# Reading a Helical Binding Site: A Nanobody on a Roadblock/LC7 Protein

One glutamate stands out on this target, an acidic side chain on a helix whose neighbours are largely methionine, isoleucine and valine. A binder here has to cover a greasy surface and still offer something polar to that acid. The target is a Roadblock/LC7 domain-containing protein from Staphylothermus, and the binder is a nanobody, a single antibody domain that makes contact mostly through three loops. The structures and the binding outcomes in these notes are all computed; none is an experimental measurement.

Target sequence: MSTGFAVAVIDDQGRVIDYSAPINMSFDTLREAIRLGYDMFRMINVIVKEIGYEKPRNITVKMNNYEITVFSRGSKIIVVIFSNEELIPATMNISKATMET

Starting nanobody: QVQLQESGGGLVQAGGSLRLSCAASGRTFSINGMGWFRQAPGTEREFVAAILWSSGVTYYADSVKGRFTISIDKAKNTVYLQMNSLKPEDTAVYYCAAYELLPGDGSTRYWGQGTQVTVSS

Numbering runs sequentially along each chain as shown. The glutamate is the target's Glu50, and Met40, Met43, Val46 and Ile47 lie on the same helical surface. In the starting model, the binder's Tyr99 packs on Met43, Val46 and Ile47 and hydrogen-bonds to Glu50, while the binder's Arg109 forms a salt bridge with the same acid. Each trial below changes the working design, meaning the best design so far.

## First contacts in the three loops

Trial 1 puts leucine in place of Gly104, in the binder's third loop. The glycine has no side chain to offer; its backbone hydrogen-bonds to the backbone of the target's Asp12 and also to Arg42. The substitution appears detrimental to predicted binding, and the working design stays as it was. The model finds no reliable placement for the variant, so no new contacts can be read. A likely reason is that leucine's bulk does not fit where glycine's backbone sits close to the target.

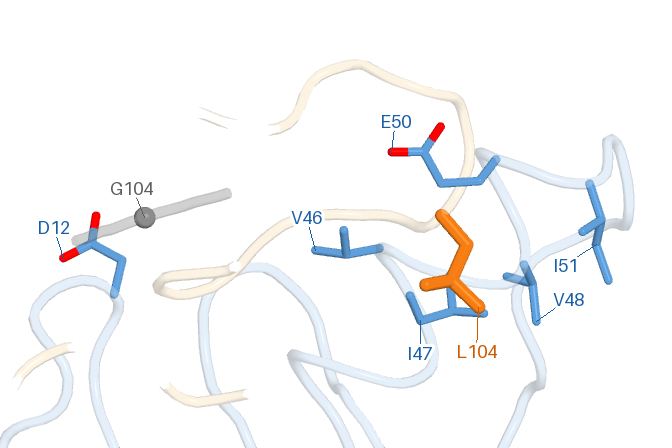
Leucine in place of Gly104, laid onto the earlier design's pose, with target residues including Asp12, Val46, Ile47 and Glu50. Here and below, any dashes link polar atoms that lie close in one sampled model; some don't hold up in repeat predictions, and the text doesn't count them.

Trial 2 moves to the second loop, with histidine in place of Tyr59, whose ring packs on the target's Ile47. Our model suggests that this substitution strongly hinders recognition of the target, and it is not kept. The pose is too uncertain to interpret. Histidine is smaller and more polar than tyrosine, which probably suits an isoleucine surface less well.

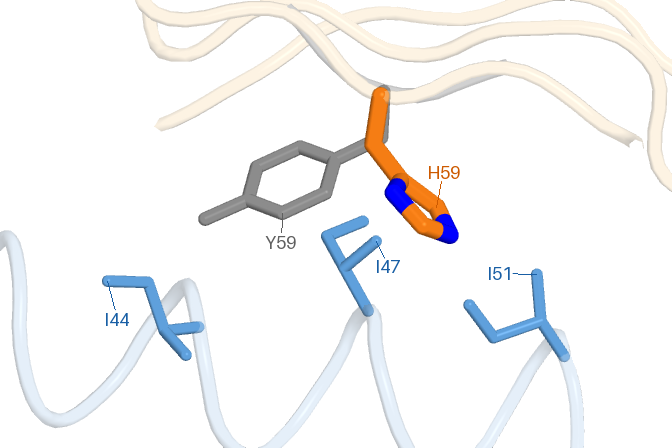
Histidine in place of Tyr59, laid onto the earlier design's pose, with the target's Ile44, Ile47 and Ile51.

Trial 3 turns to the first loop and places alanine at Gly33, which makes only a slight contact with the target's Met43. When alanine is introduced, the complex with the target is predicted to be weaker, so Gly33 remains. The variant has no dependable pose. So slight a contact does not explain the result, though crowding by the added methyl group is possible.

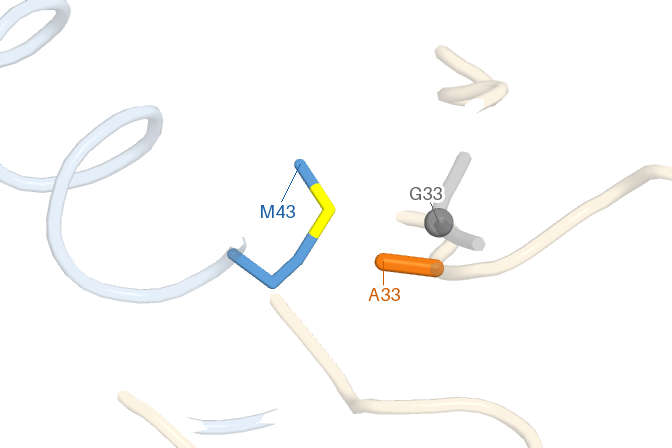
Alanine in place of Gly33, with the target's Met43.

## The tyrosine pair and the loop edges

Trial 4 tests leucine in place of Tyr99, the third-loop residue that packs on Met43, Val46 and Ile47 and hydrogen-bonds to Glu50. Binding-wise, the leucine variant is predicted to be severely impaired, and Tyr99 stays. No trustworthy arrangement emerges from the model. Leucine can still be greasy, but it has neither the aromatic ring nor a polar group for Glu50, a plausible cause of the loss.

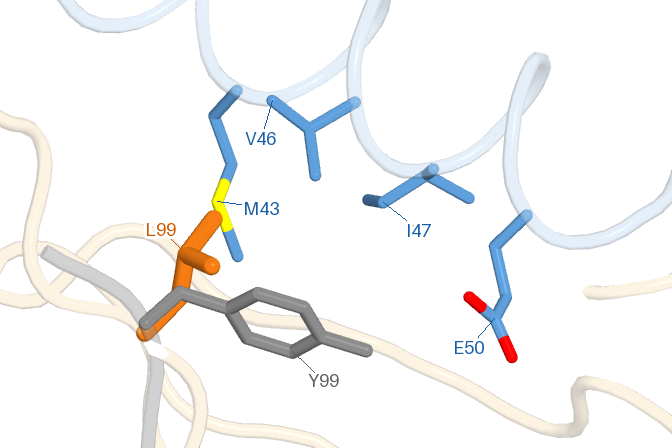
Leucine in place of Tyr99, with the target's Met43, Val46, Ile47 and Glu50.

Trial 5 places glycine at Pro103, which packs on the target's Gln13. The substitution appears inconsequential for predicted binding, and the working design keeps its proline. Gly103 makes only light contact with Asp12 and Gln13. Elsewhere, the binder's Phe37 gains packing on Ile51, Leu52 gains packing on Asp39, and Tyr59 gains a hydrogen bond to the backbone of Met40; in exchange, Tyr99 loses Ile47 and Leu101 loses Met43. These gains and losses may roughly cancel.

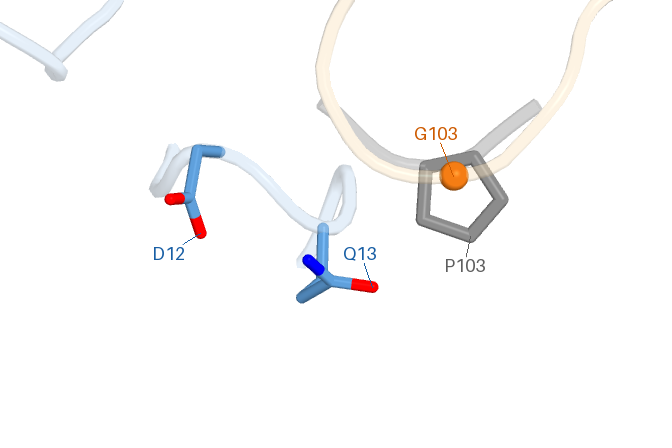
Glycine in place of Pro103, with the target's Asp12 and Gln13.

Trial 6 returns to Tyr59, still packed on Ile47 in the working design, and replaces it with aspartate. Our model suggests that the substitution greatly hinders recognition of the target, so it is set aside. Again the variant's pose cannot be trusted. A small, charged side chain is probably a poor partner for isoleucine.

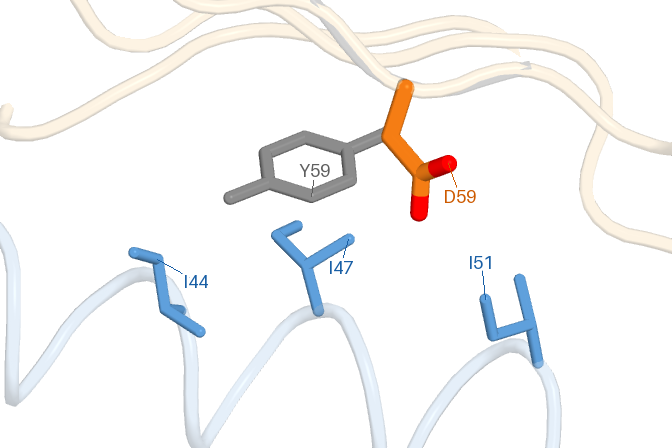
Aspartate in place of Tyr59, laid onto the earlier design's pose, with the target's Ile44, Ile47 and Ile51.

Trial 7 puts isoleucine in place of Val57, a second-loop residue that just grazes the target's Met40. When isoleucine is introduced, the complex is predicted to be no different, and valine is retained. The new side chain packs on Met40 and on the target's Val61. Trading one greasy side chain for a slightly larger one may simply change too little to matter.

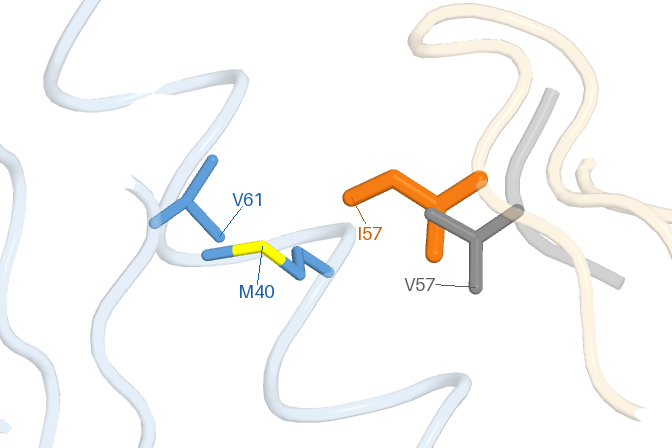
Isoleucine in place of Val57, with the target's Met40 and Val61.

## Around Arg42 and the outer helix

Trial 8 places tyrosine at Leu102 in the third loop, where the leucine's backbone hydrogen-bonds to the target's Arg42. Binding-wise, the tyrosine variant is predicted to be impaired, and the working design does not change. The model offers no confident placement. Because the known bond comes from the backbone, the contacts do not explain why the side chain matters; the larger ring may disturb the loop.

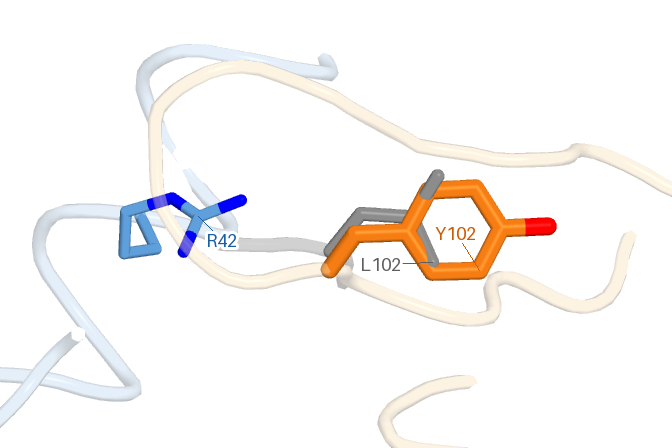
Tyrosine in place of Leu102, with the target's Arg42.

Trial 9 introduces arginine in place of Ser54, a second-loop residue with only a faint contact to the target's Leu36. The substitution appears beneficial to predicted binding, and Arg54 enters the working design. It packs on the target's Arg35, even though the two carry like charges. The longer side chain reaches a surface that serine could not, and that extra contact may outweigh the repulsion.

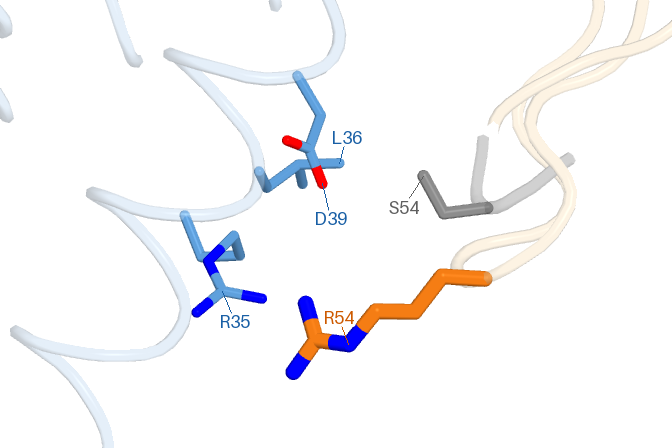
Arginine in place of Ser54, with the target's Arg35, Leu36 and Asp39.

Trial 10 tries tyrosine in place of the neighbouring Ser55, which also touches Leu36 only lightly. Our model suggests that this substitution hinders recognition of the target, and serine stays. The new ring does pack on Leu36, but the binder's Phe47 loses its packing on Ile51. The local gain may not repay that loss.

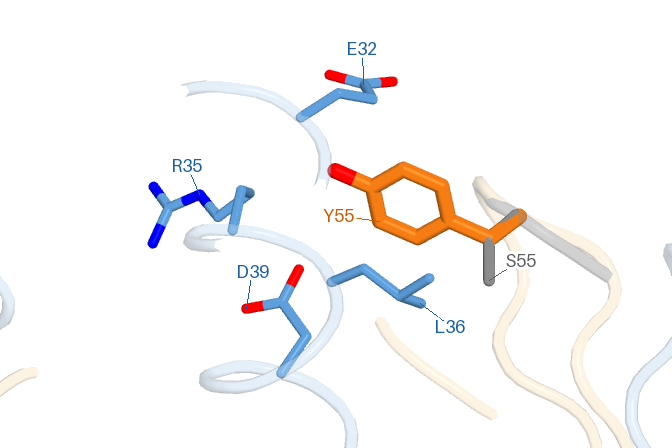
Tyrosine in place of Ser55, with the old binder laid onto the new pose and the target's Glu32, Arg35, Leu36 and Asp39.

## Facing Glu50 and the helix core

Trial 11 puts tyrosine in place of Ser107, a third-loop residue that skims the target's Val46. When tyrosine is introduced, the complex is predicted to be no different, so Ser107 stays for now. Tyr107 packs on Val46 and hydrogen-bonds to Glu50, while Tyr99 gives up its own hydrogen bond to Glu50 and packs on that residue instead. One tyrosine seems to take over a bond from the other, which could explain the lack of net gain.

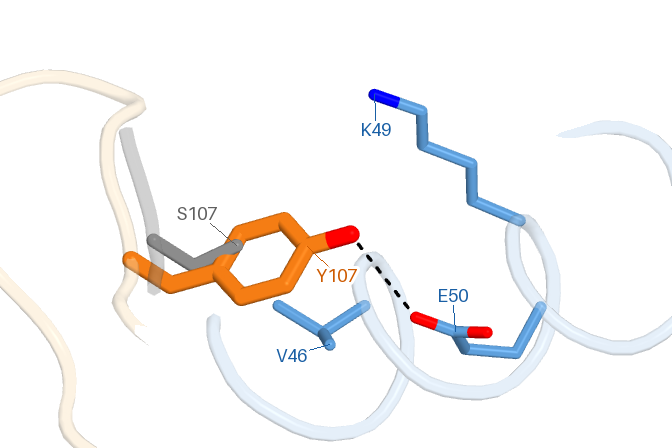
Tyrosine in place of Ser107, with the target's Val46, Lys49 and Glu50.

Trial 12 revisits Tyr99 with histidine. In the working design, this tyrosine packs on Met43 and Val46 and hydrogen-bonds to Glu50. Binding-wise, the histidine variant is predicted to be badly impaired, and it is dropped. Its pose is unresolved. Histidine is aromatic and polar but smaller, so, as with leucine, it probably cannot replace tyrosine's combination of a broad ring and a hydroxyl.

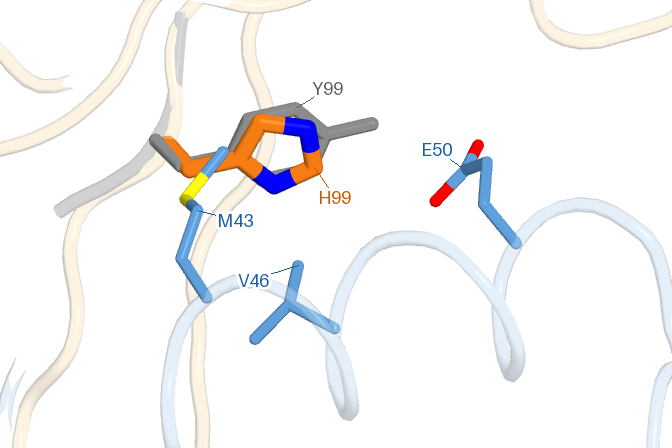
Histidine in place of Tyr99, laid onto the earlier design's pose, with the target's Met43, Val46 and Glu50.

Trial 13 places arginine at Tyr59, which now packs on both Ile44 and Ile47 of the target. The substitution appears highly detrimental to predicted binding, and Tyr59 remains. The model cannot place the variant with confidence. Arginine is long but charged, and a charge is probably unwelcome against two isoleucines.

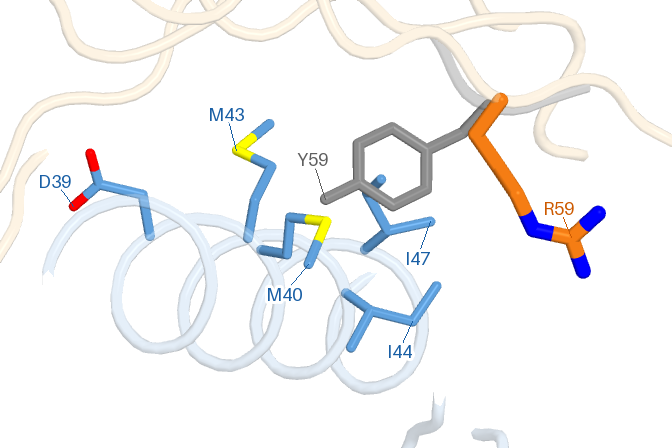
Arginine in place of Tyr59, laid onto the earlier design's pose, with the target's Asp39, Met40, Met43, Ile44 and Ile47.

## The third loop, from Leu101 to Ser107

Trial 14 puts proline in place of Asp105, which lightly touches the target's Arg42. Our model suggests that this substitution sharply hinders recognition of the target, so aspartate is kept. No clear pose is available. Proline removes a negative charge close to a positively charged arginine, which may be part of the cause.

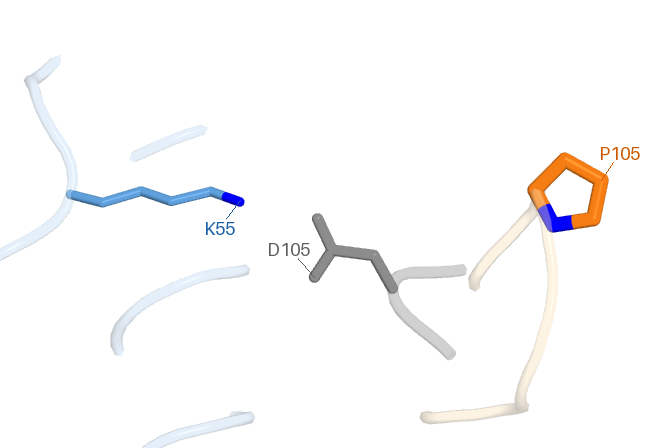
Proline in place of Asp105, laid onto the earlier design's pose, with the target's Lys55.

Trial 15 returns to Pro103, packed on Gln13, and replaces it with phenylalanine. When phenylalanine is introduced, the complex is predicted to be much weaker, and proline stays. The variant's position is uncertain. Glycine was tolerated here, so the trouble may lie in the bulk of the new ring rather than in the loss of proline.

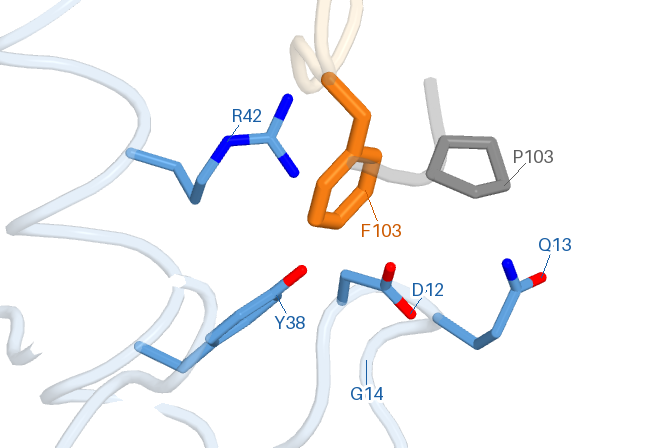
Phenylalanine in place of Pro103, laid onto the earlier design's pose, with the target's Asp12, Gln13, Gly14, Tyr38 and Arg42.

Trial 16 places phenylalanine at Leu101, which packs on the target's Arg42. Binding-wise, the phenylalanine variant is predicted to be greatly improved, and Phe101 joins Arg54 in the working design. The new side chain packs on Arg42, Met43 and Val46. A larger aromatic ring likely covers more of the greasy helix than leucine does.

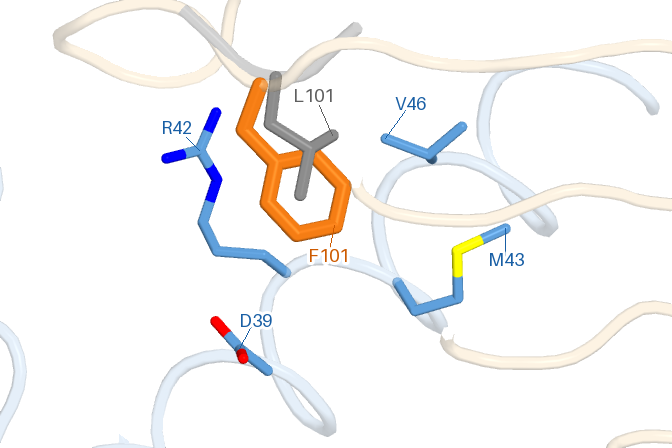
Phenylalanine in place of Leu101, with the target's Asp39, Arg42, Met43 and Val46.

Trial 17 repeats tyrosine in place of Ser107, now with Phe101 present; the serine still only skims Val46. This time the substitution appears beneficial to predicted binding, and Tyr107 is carried forward. It packs on Val46, Lys49 and Glu50 and hydrogen-bonds to Glu50. The same change made no predicted difference beside Leu101, so its value seems to depend on its surroundings, perhaps because it now has broader contact with the helix.

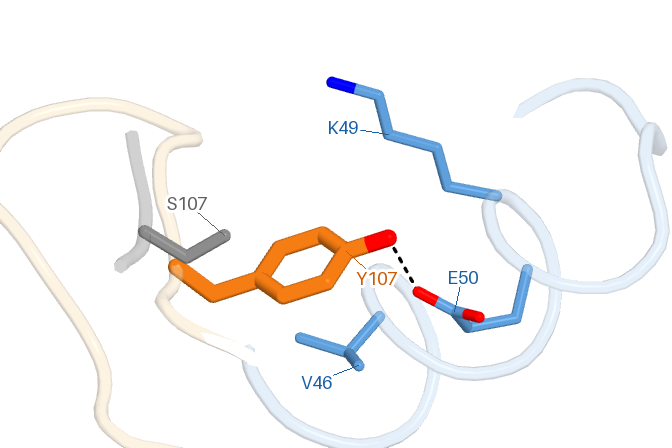
Tyrosine in place of Ser107, with the target's Val46, Lys49 and Glu50.

## The finished design

The best design overall carries arginine at 54, phenylalanine at 101 and tyrosine at 107, and its predicted binding is far better than that of the starting nanobody.

Final nanobody: QVQLQESGGGLVQAGGSLRLSCAASGRTFSINGMGWFRQAPGTEREFVAAILWRSGVTYYADSVKGRFTISIDKAKNTVYLQMNSLKPEDTAVYYCAAYEFLPGDGYTRYWGQGTQVTVSS

In its model, Arg54 also forms a salt bridge with the target's Glu32, and Asp105 forms one with Lys55. Tyr107 hydrogen-bonds to Glu50, Arg109 keeps its salt bridge there, and Tyr99 packs alongside.

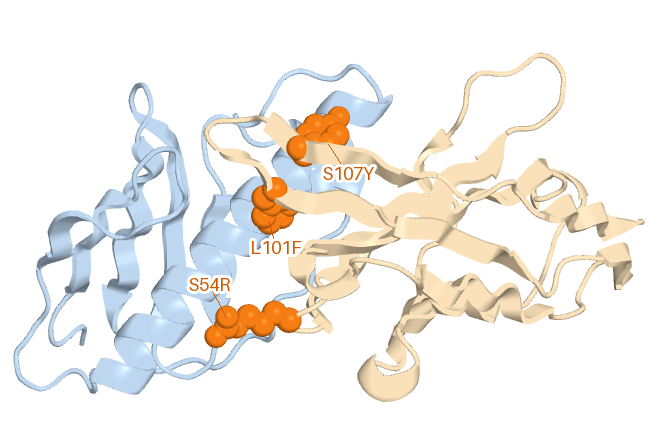
The whole final complex, with the target in pale blue, the binder in pale orange and the side chains that differ from the start as orange spheres.

## What this target wants from a binder

The predictions favor large aromatic side chains over the greasy helix. Position 59 calls for tyrosine against Ile44 and Ile47; histidine, aspartate and arginine all fare far worse there. Position 99 also favors tyrosine, with leucine and histidine both poor substitutes. At 101, phenylalanine is preferred to leucine for covering Met43 and Val46.

Glu50 favors polar or positively charged partners, here Tyr107 and Arg109. Tyrosine at 107 is predicted to help only with phenylalanine at 101, so it is best judged in that setting. On the outer helix, a long arginine at 54 is favored, whereas tyrosine at 55 is not.

The third-loop turn calls for restraint. The predictions favor glycine over leucine at 104, accept proline or glycine but not phenylalanine at 103, and favor leucine over tyrosine at 102. Aspartate at 105 is worth keeping, and proline there is best avoided. Glycine at 33 is preferred to alanine for reasons the contacts leave open, while valine and isoleucine at 57 look interchangeable.